# Design review: a minibinder against a ParB/Sulfiredoxin domain-containing protein

The target is a ParB/Sulfiredoxin domain-containing protein from a Gammaproteobacteria bacterium, and the binder is an 81-residue minibinder. The structures and binding effects described here were all predicted by computation; none was measured.

Target sequence: MSSKLKLDAKFEPCPPEAGDELFPNGIFEFNISRLVAFIHTHPERFPLELLELTDIPNYGDAALDEAAIGSADSSRPILLAEIAPGRYNVIDGHHRIAKARREGISTLTCHRLRCPEHVPFLTSATAYEKYVEYWNTKVDAAGPDSGVAPRLAR

Starting design: RVRLKASESLAAKLRDYAEIAQEEYGRGFPVQFRNPNGEEFDVEIRLVDGDLELESDDDDADVDALDDDFEIDFAPDPRRR

## The starting design and how it sits

The binder used three regions. On its first helix, Y17, I20 and Y25 lay against the target's I27, D16 formed a salt bridge with the target's K130, and E24 hydrogen-bonded to S124. On its first strand, F29 covered the target's G26 and I27.

The third region was the last strand and the tail after it. E71 and D73 faced the target's basic residues K138 and R87, while the backbone of F74 hydrogen-bonded to N25 and N89. Beyond the strand, P76 sat among F23, Y59 and H94. This design was the first baseline.

## Y17K/E71R

This variant put lysine at Y17 and arginine at E71. It ranked far worse than the baseline, which stayed in place. Y17 had rested on the target's I27, and E71 had paired with K138. The model gave no reliable placement for the new side chains, so their contacts can't be read. A likely factor is charge: arginine at 71 would face the target's K138 with a like charge, though Y17K may share the blame.

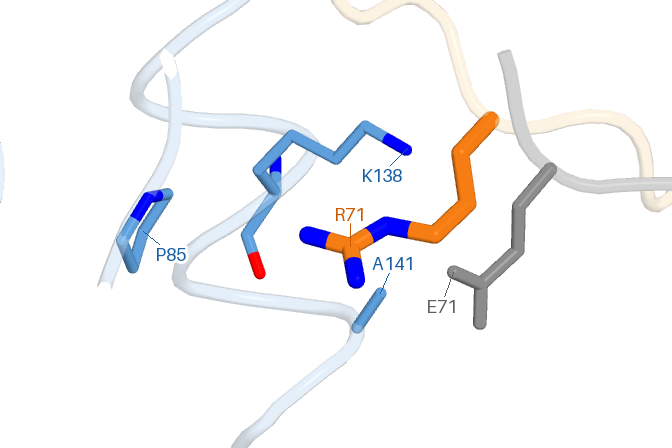
Close-up of E71R laid onto the earlier design's pose, near target residues P85, K138 and A141 (old side chain gray, new one orange, target blue). Dashes in these pictures mark polar contacts in a single prediction; a bond that most other predictions lack is treated as absent in the text.

## I20L/E40L

Here leucine replaced both I20 on the first helix and E40 on the second strand. The variant ranked worse, and the baseline was kept. L20 still touched the target's T126 and K130 but lost I27. L40 moved onto P57, where E40 had only grazed R87. R27 gained a hydrogen bond to the backbone of G26, while Y25 lost one to the backbone of E29. The lost contact with I27 may have mattered, but the two swaps can't be separated.

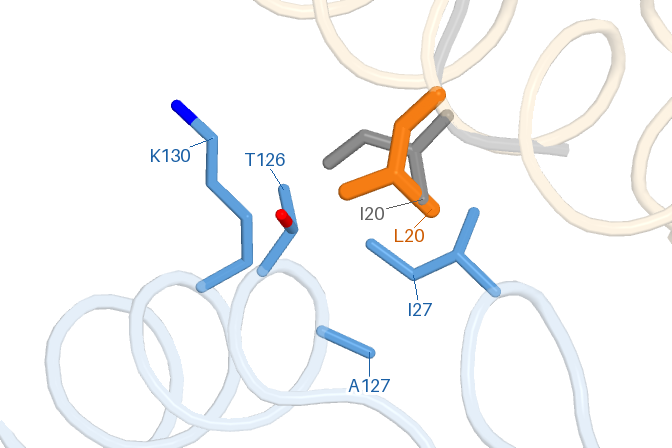
Close-up of I20L with target residues I27, T126, A127 and K130.

## F29V/D73P

The next variant carried valine at F29 and proline at D73. It ranked worse and was not carried forward. V29 kept the target's I27 but lost G26. P73 gave up the salt bridges to R87 and K138 and made only slight contact with N25. The pose shifted, and the backbone of I72 lost its hydrogen bonds to Y134 and K138. Proline has no charge to offer two basic residues, which probably contributed, as might the smaller side chain at 29.

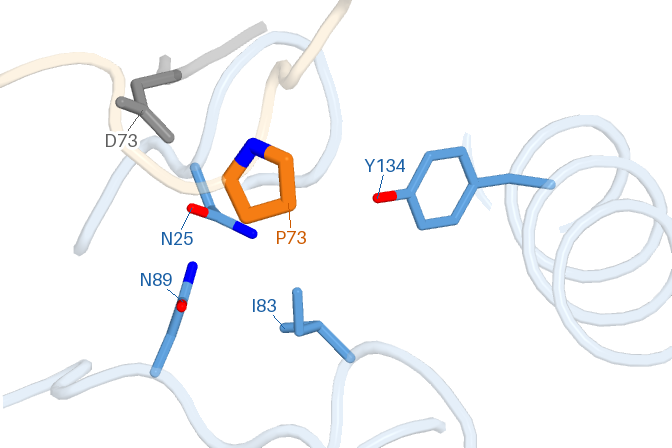
Close-up of D73P, with the old binder laid onto the new pose, near target residues N25, I83, N89 and Y134.

## D73E/P76T

Glutamate at D73 and threonine at P76 made up this variant. It ranked level with the baseline, which stayed as it was. E73 held both salt bridges, to the target's R87 and K138. T76 lost the packing P76 had made with F23, Y59 and H94, and kept only light contacts around Y59 and R154. The pose shifted too, and F29 no longer touched G26. Keeping the negative charge at 73 may have helped offset these losses.

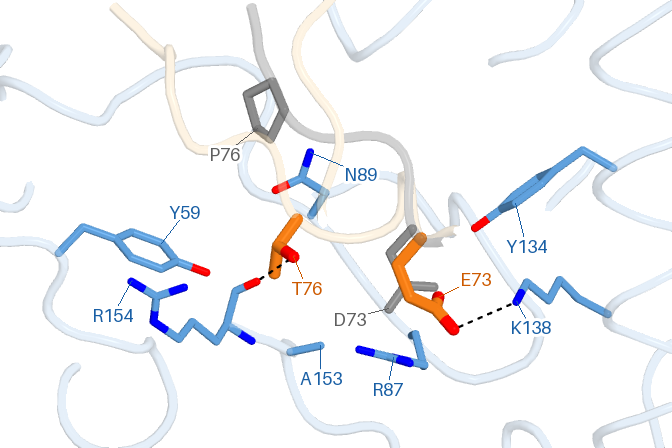
Close-up of P76T and D73E, with the old binder laid onto the new pose, near target residues Y59, R87, N89, Y134, K138, A153 and R154.

## Y17L/A75I

This variant placed leucine at Y17 and isoleucine at A75. It ranked far better and became the new baseline. The contacts explain little of that gain. L17 touched the target's I27 and K130 only lightly, where Y17 had packed firmly on I27. I75 kept the backbone pairing with G26 that A75 had made. Elsewhere, E24 and Y25 settled against S124 and R27 against P24, while Y25 lost its hydrogen bond to the backbone of E29. Both swaps added greasy side chains, but which one helped is unknown.

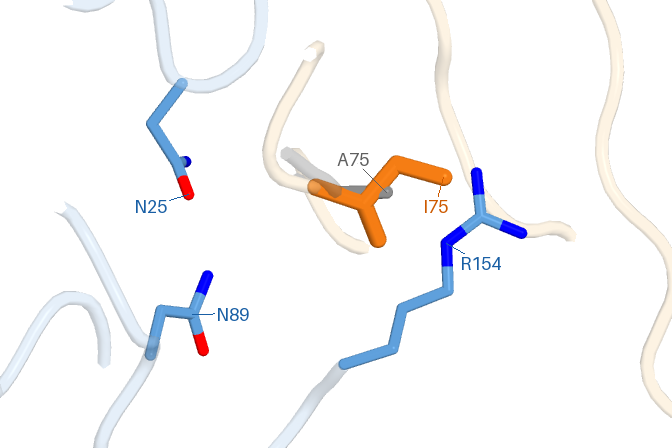
Close-up of A75I with target residues N25, N89 and R154.

## Y25L/I72L

Leucine replaced Y25 on the helix and I72 on the last strand. The variant ranked better, and both swaps were carried forward. Y25 had hydrogen-bonded to the backbone of the target's I27 and packed against I27, E29 and S124. L25 gave up the hydrogen bond and S124 but kept I27 and E29. L72 preserved the backbone hydrogen bond to K138. A greasy side chain plausibly suits the neighborhood of I27, though the gain can't be assigned to either swap.

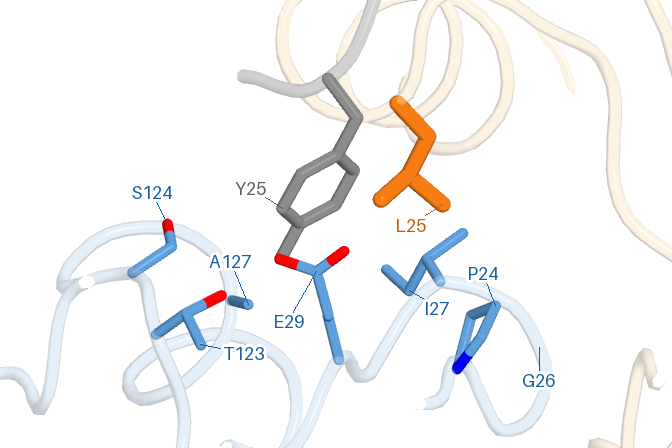
Close-up of Y25L with target residues P24, G26, I27, E29, T123, S124 and A127.

## L25K/P76F

This time lysine went in at L25 and phenylalanine at P76. The variant ranked far worse, so the baseline held. K25 gained hydrogen bonds to the backbones of the target's G26 and F28 and stayed on I27, but lost E29. F76 kept F23 and H94 and added P24, yet lost Y59, N89 and R154. The backbone of F74 also lost its hydrogen bonds to N25 and N89. The bulkier ring at 76 may have disturbed that pairing, but L25K can't be ruled out.

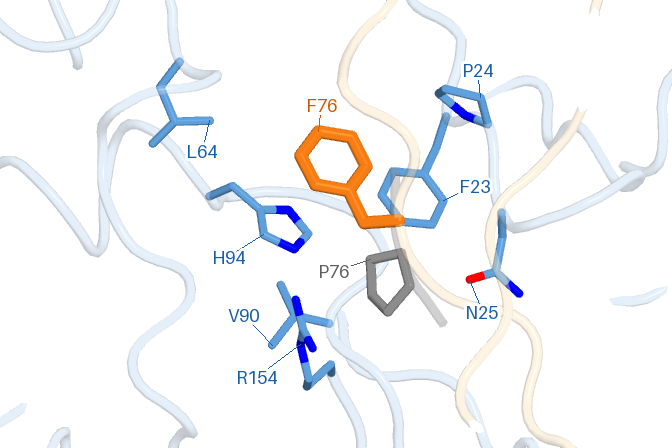
Close-up of P76F with target residues F23, P24, N25, L64, V90, H94 and R154.

## R27I/D73Q

Isoleucine at R27 and glutamine at D73 came next. This variant ranked far worse and was dropped. In the baseline, D73 formed salt bridges with the target's R87 and K138 and a hydrogen bond to Y134. Q73 kept only R87, through a hydrogen bond and packing. Binder residue 27 went from a light touch on P24 to none. Losing the negative charge at 73 is the likelier cause, though the pairing leaves some doubt.

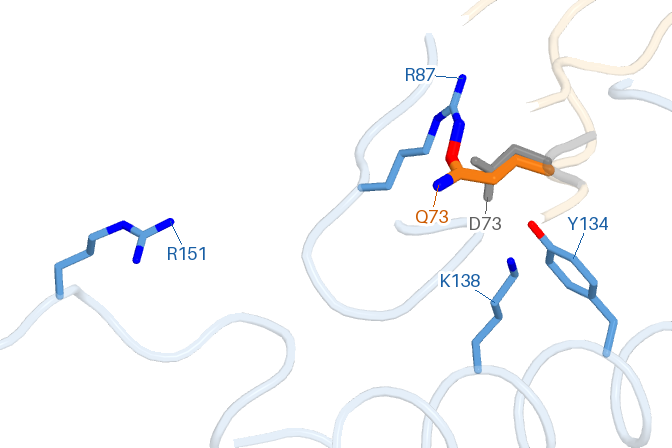
Close-up of D73Q with target residues R87, Y134, K138 and R151.

## R27D/E40W

Aspartate took the place of R27, and tryptophan that of E40. The ranking was about even, and the baseline was unchanged. D27 made no lasting contact, where R27 had only brushed the target's P24. W40 found R151, though E40 had touched nothing. E71 also regained a salt bridge with K138, and R81 reached F23. The added contacts brought no predicted benefit, perhaps because both swaps lie at the margin of the interface.

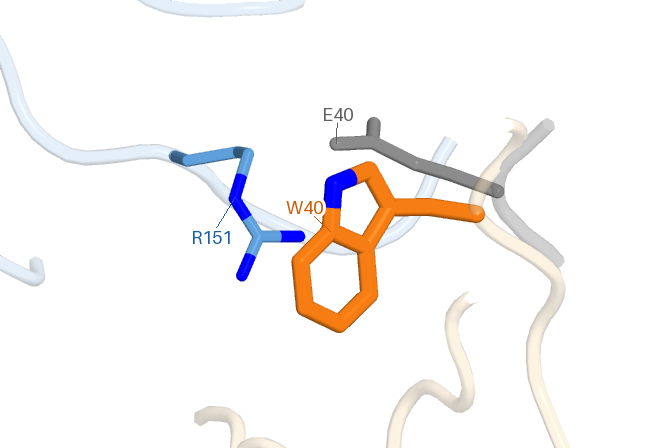
Close-up of E40W with target residue R151.

## F29Y/R80K

Tyrosine was placed at F29 and lysine at R80. The variant ranked about the same, so nothing was carried forward. Y29 covered the same target residues as F29, G26 and I27. K80 formed a salt bridge with D65, against which R80 had already rested. Each swap conserved the character of the side chain, an aromatic ring at 29 and a positive charge at 80, which fits the flat result.

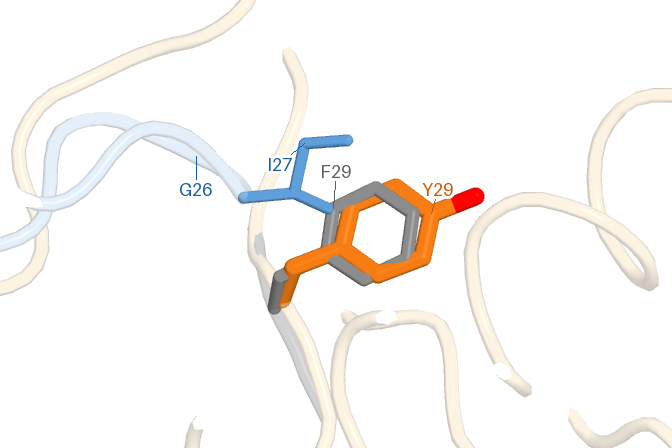
Close-up of F29Y with target residues G26 and I27.

## R27H/R34Q

In this variant, R27 became histidine and R34 became glutamine. It ranked on a par with the baseline, which remained. R27 had only skimmed the target's P24 and R34 only V148; neither replacement made a lasting contact. E71 regained its salt bridge with K138, and the backbone of F74 gained a hydrogen bond to Y134. With so little contact to lose at 27 and 34, a neutral result is unsurprising.

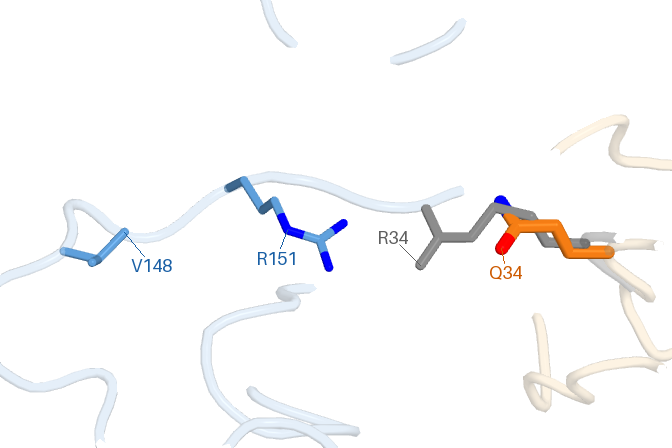
Close-up of R34Q with target residues V148 and R151.

## F29S/R79I

Serine replaced F29, and isoleucine replaced R79. The result ranked far worse, and the baseline was retained. S29 swapped the packing on the target's G26 and I27 for a hydrogen bond to the backbone of I27. L25 moved off I27 and onto P24, although I20 gained I27. Residue 79 grazed A63 both before and after. The loss of the large ring at 29 is therefore the likelier reason, though not an isolated one.

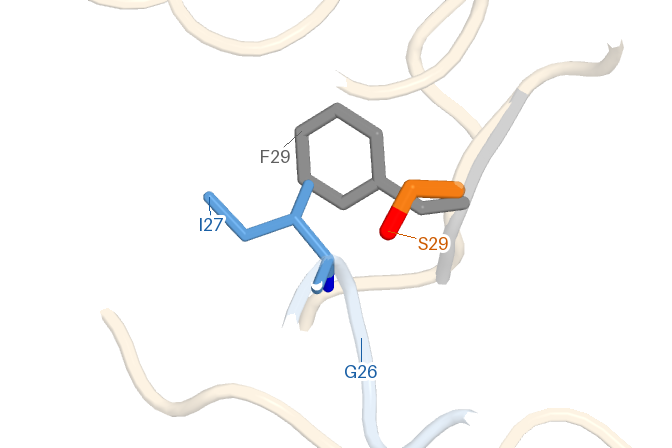
Close-up of F29S with target residues G26 and I27.

## Q32M/E40D

Methionine at Q32 was combined with aspartate at E40. The variant ranked about equal to the baseline, which stayed. Q32 had made slight contact with the target's R87 and R154, and M32 made none that lasted. Residue 40 touched nothing in either form. D73 lost its hydrogen bond to Y134, without a visible penalty. Both positions seem too lightly engaged to matter much.

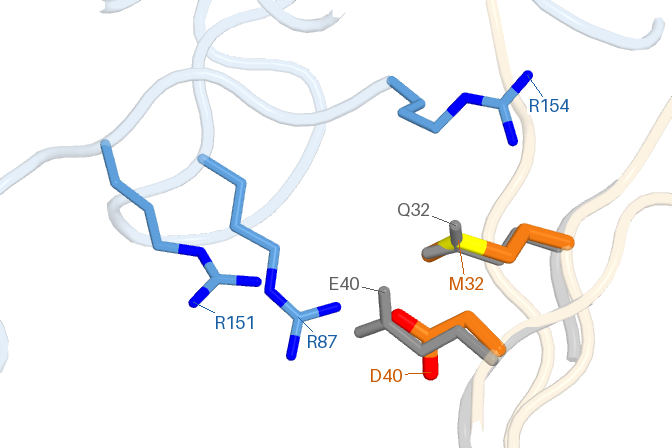
Close-up of Q32M and E40D with target residues R87, R151 and R154.

## I75T/P78V

Threonine went in at I75 and valine at P78. The ranking barely moved, and the baseline was kept. T75 held the backbone pairing with the target's G26. V78 stayed against H94 and picked up Y59, but let go of F23 and L64, and P76 lost H94. The preserved backbone pairing may help explain the tolerance at 75.

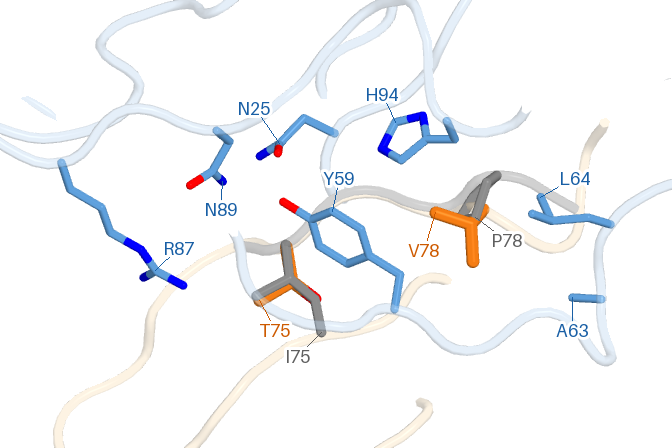
Close-up of P78V and I75T with target residues N25, Y59, A63, L64, R87, N89 and H94.

## E40F/R80E

Phenylalanine at E40 and glutamate at R80 formed this variant. It ranked about the same and was not adopted. F40 only skimmed the target's L152. E80 placed a negative charge near D65, where R80 had packed. Like charges should repel, so the lack of a penalty suggests that this contact carries little weight.

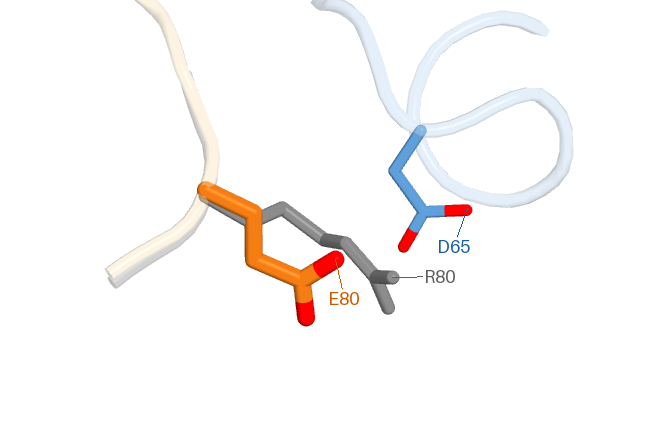
Close-up of R80E with target residue D65.

## L17I/D77Y

Isoleucine replaced L17, and tyrosine replaced D77. The variant ranked worse, leaving the baseline in place. I17 packed more fully on the target's I27 than L17 had. Y77 reached F23, Y59, A63 and H94, but the backbone pairing of D77 with P24 was gone, and P78 lost L64 and H94. The bulky ring may have displaced the tail, though L17I was not tested alone.

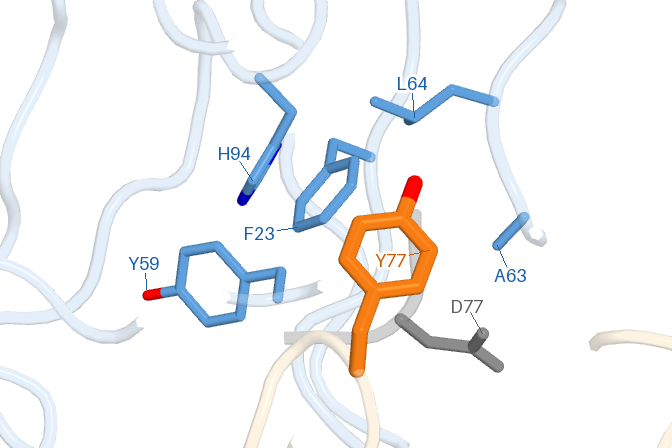
Close-up of D77Y, with the old binder laid onto the new pose, near target residues F23, Y59, A63, L64 and H94.

## The overall best

The best design was the baseline set by Y25L/I72L, which also carries Y17L and A75I. It ranked far better than the starting design, and its interface was modelled with confidence.

Final design: RVRLKASESLAAKLRDLAEIAQEELGRGFPVQFRNPNGEEFDVEIRLVDGDLELESDDDDADVDALDDDFELDFIPDPRRR

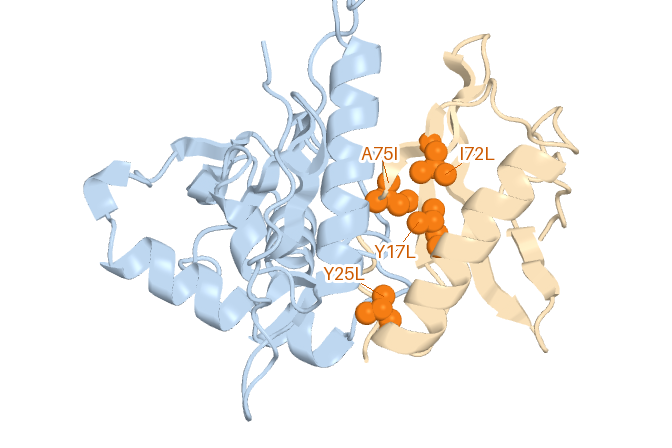
The whole final complex, with the target pale blue, the binder pale orange, and the side chains that differ from the start shown as orange spheres.

## What this target wants from a binder

The predictions favor a negative charge at binder position 73, facing the target's R87 and K138. Glutamate was tolerated there; proline and glutamine went with losses, each alongside another swap.

Position 29 wants an aromatic ring over G26 and I27. Tyrosine matched phenylalanine, while the variants with valine and serine fell behind.

On the helix, leucine at 25 is favored beside I27 and E29, and lysine is best avoided, though neither was tested alone. Isoleucine at 20 looks worth keeping. Leucine at 17 belongs to the best design, but its own share is unproven.

In the tail, keep the backbone pairings of 75 with G26 and 77 with P24. Isoleucine and threonine both served at 75. Proline suits 76; threonine was tolerated in an earlier baseline, but phenylalanine came with a large loss. Tyrosine at 77 is a doubtful choice.

Positions 27, 32, 34, 40 and 80 accepted varied side chains in the later baseline with little predicted effect, apart from R27I, which was tried only beside D73Q. They are better places to adjust other properties than to seek affinity. New contacts at the edge did not make up for losses at the center.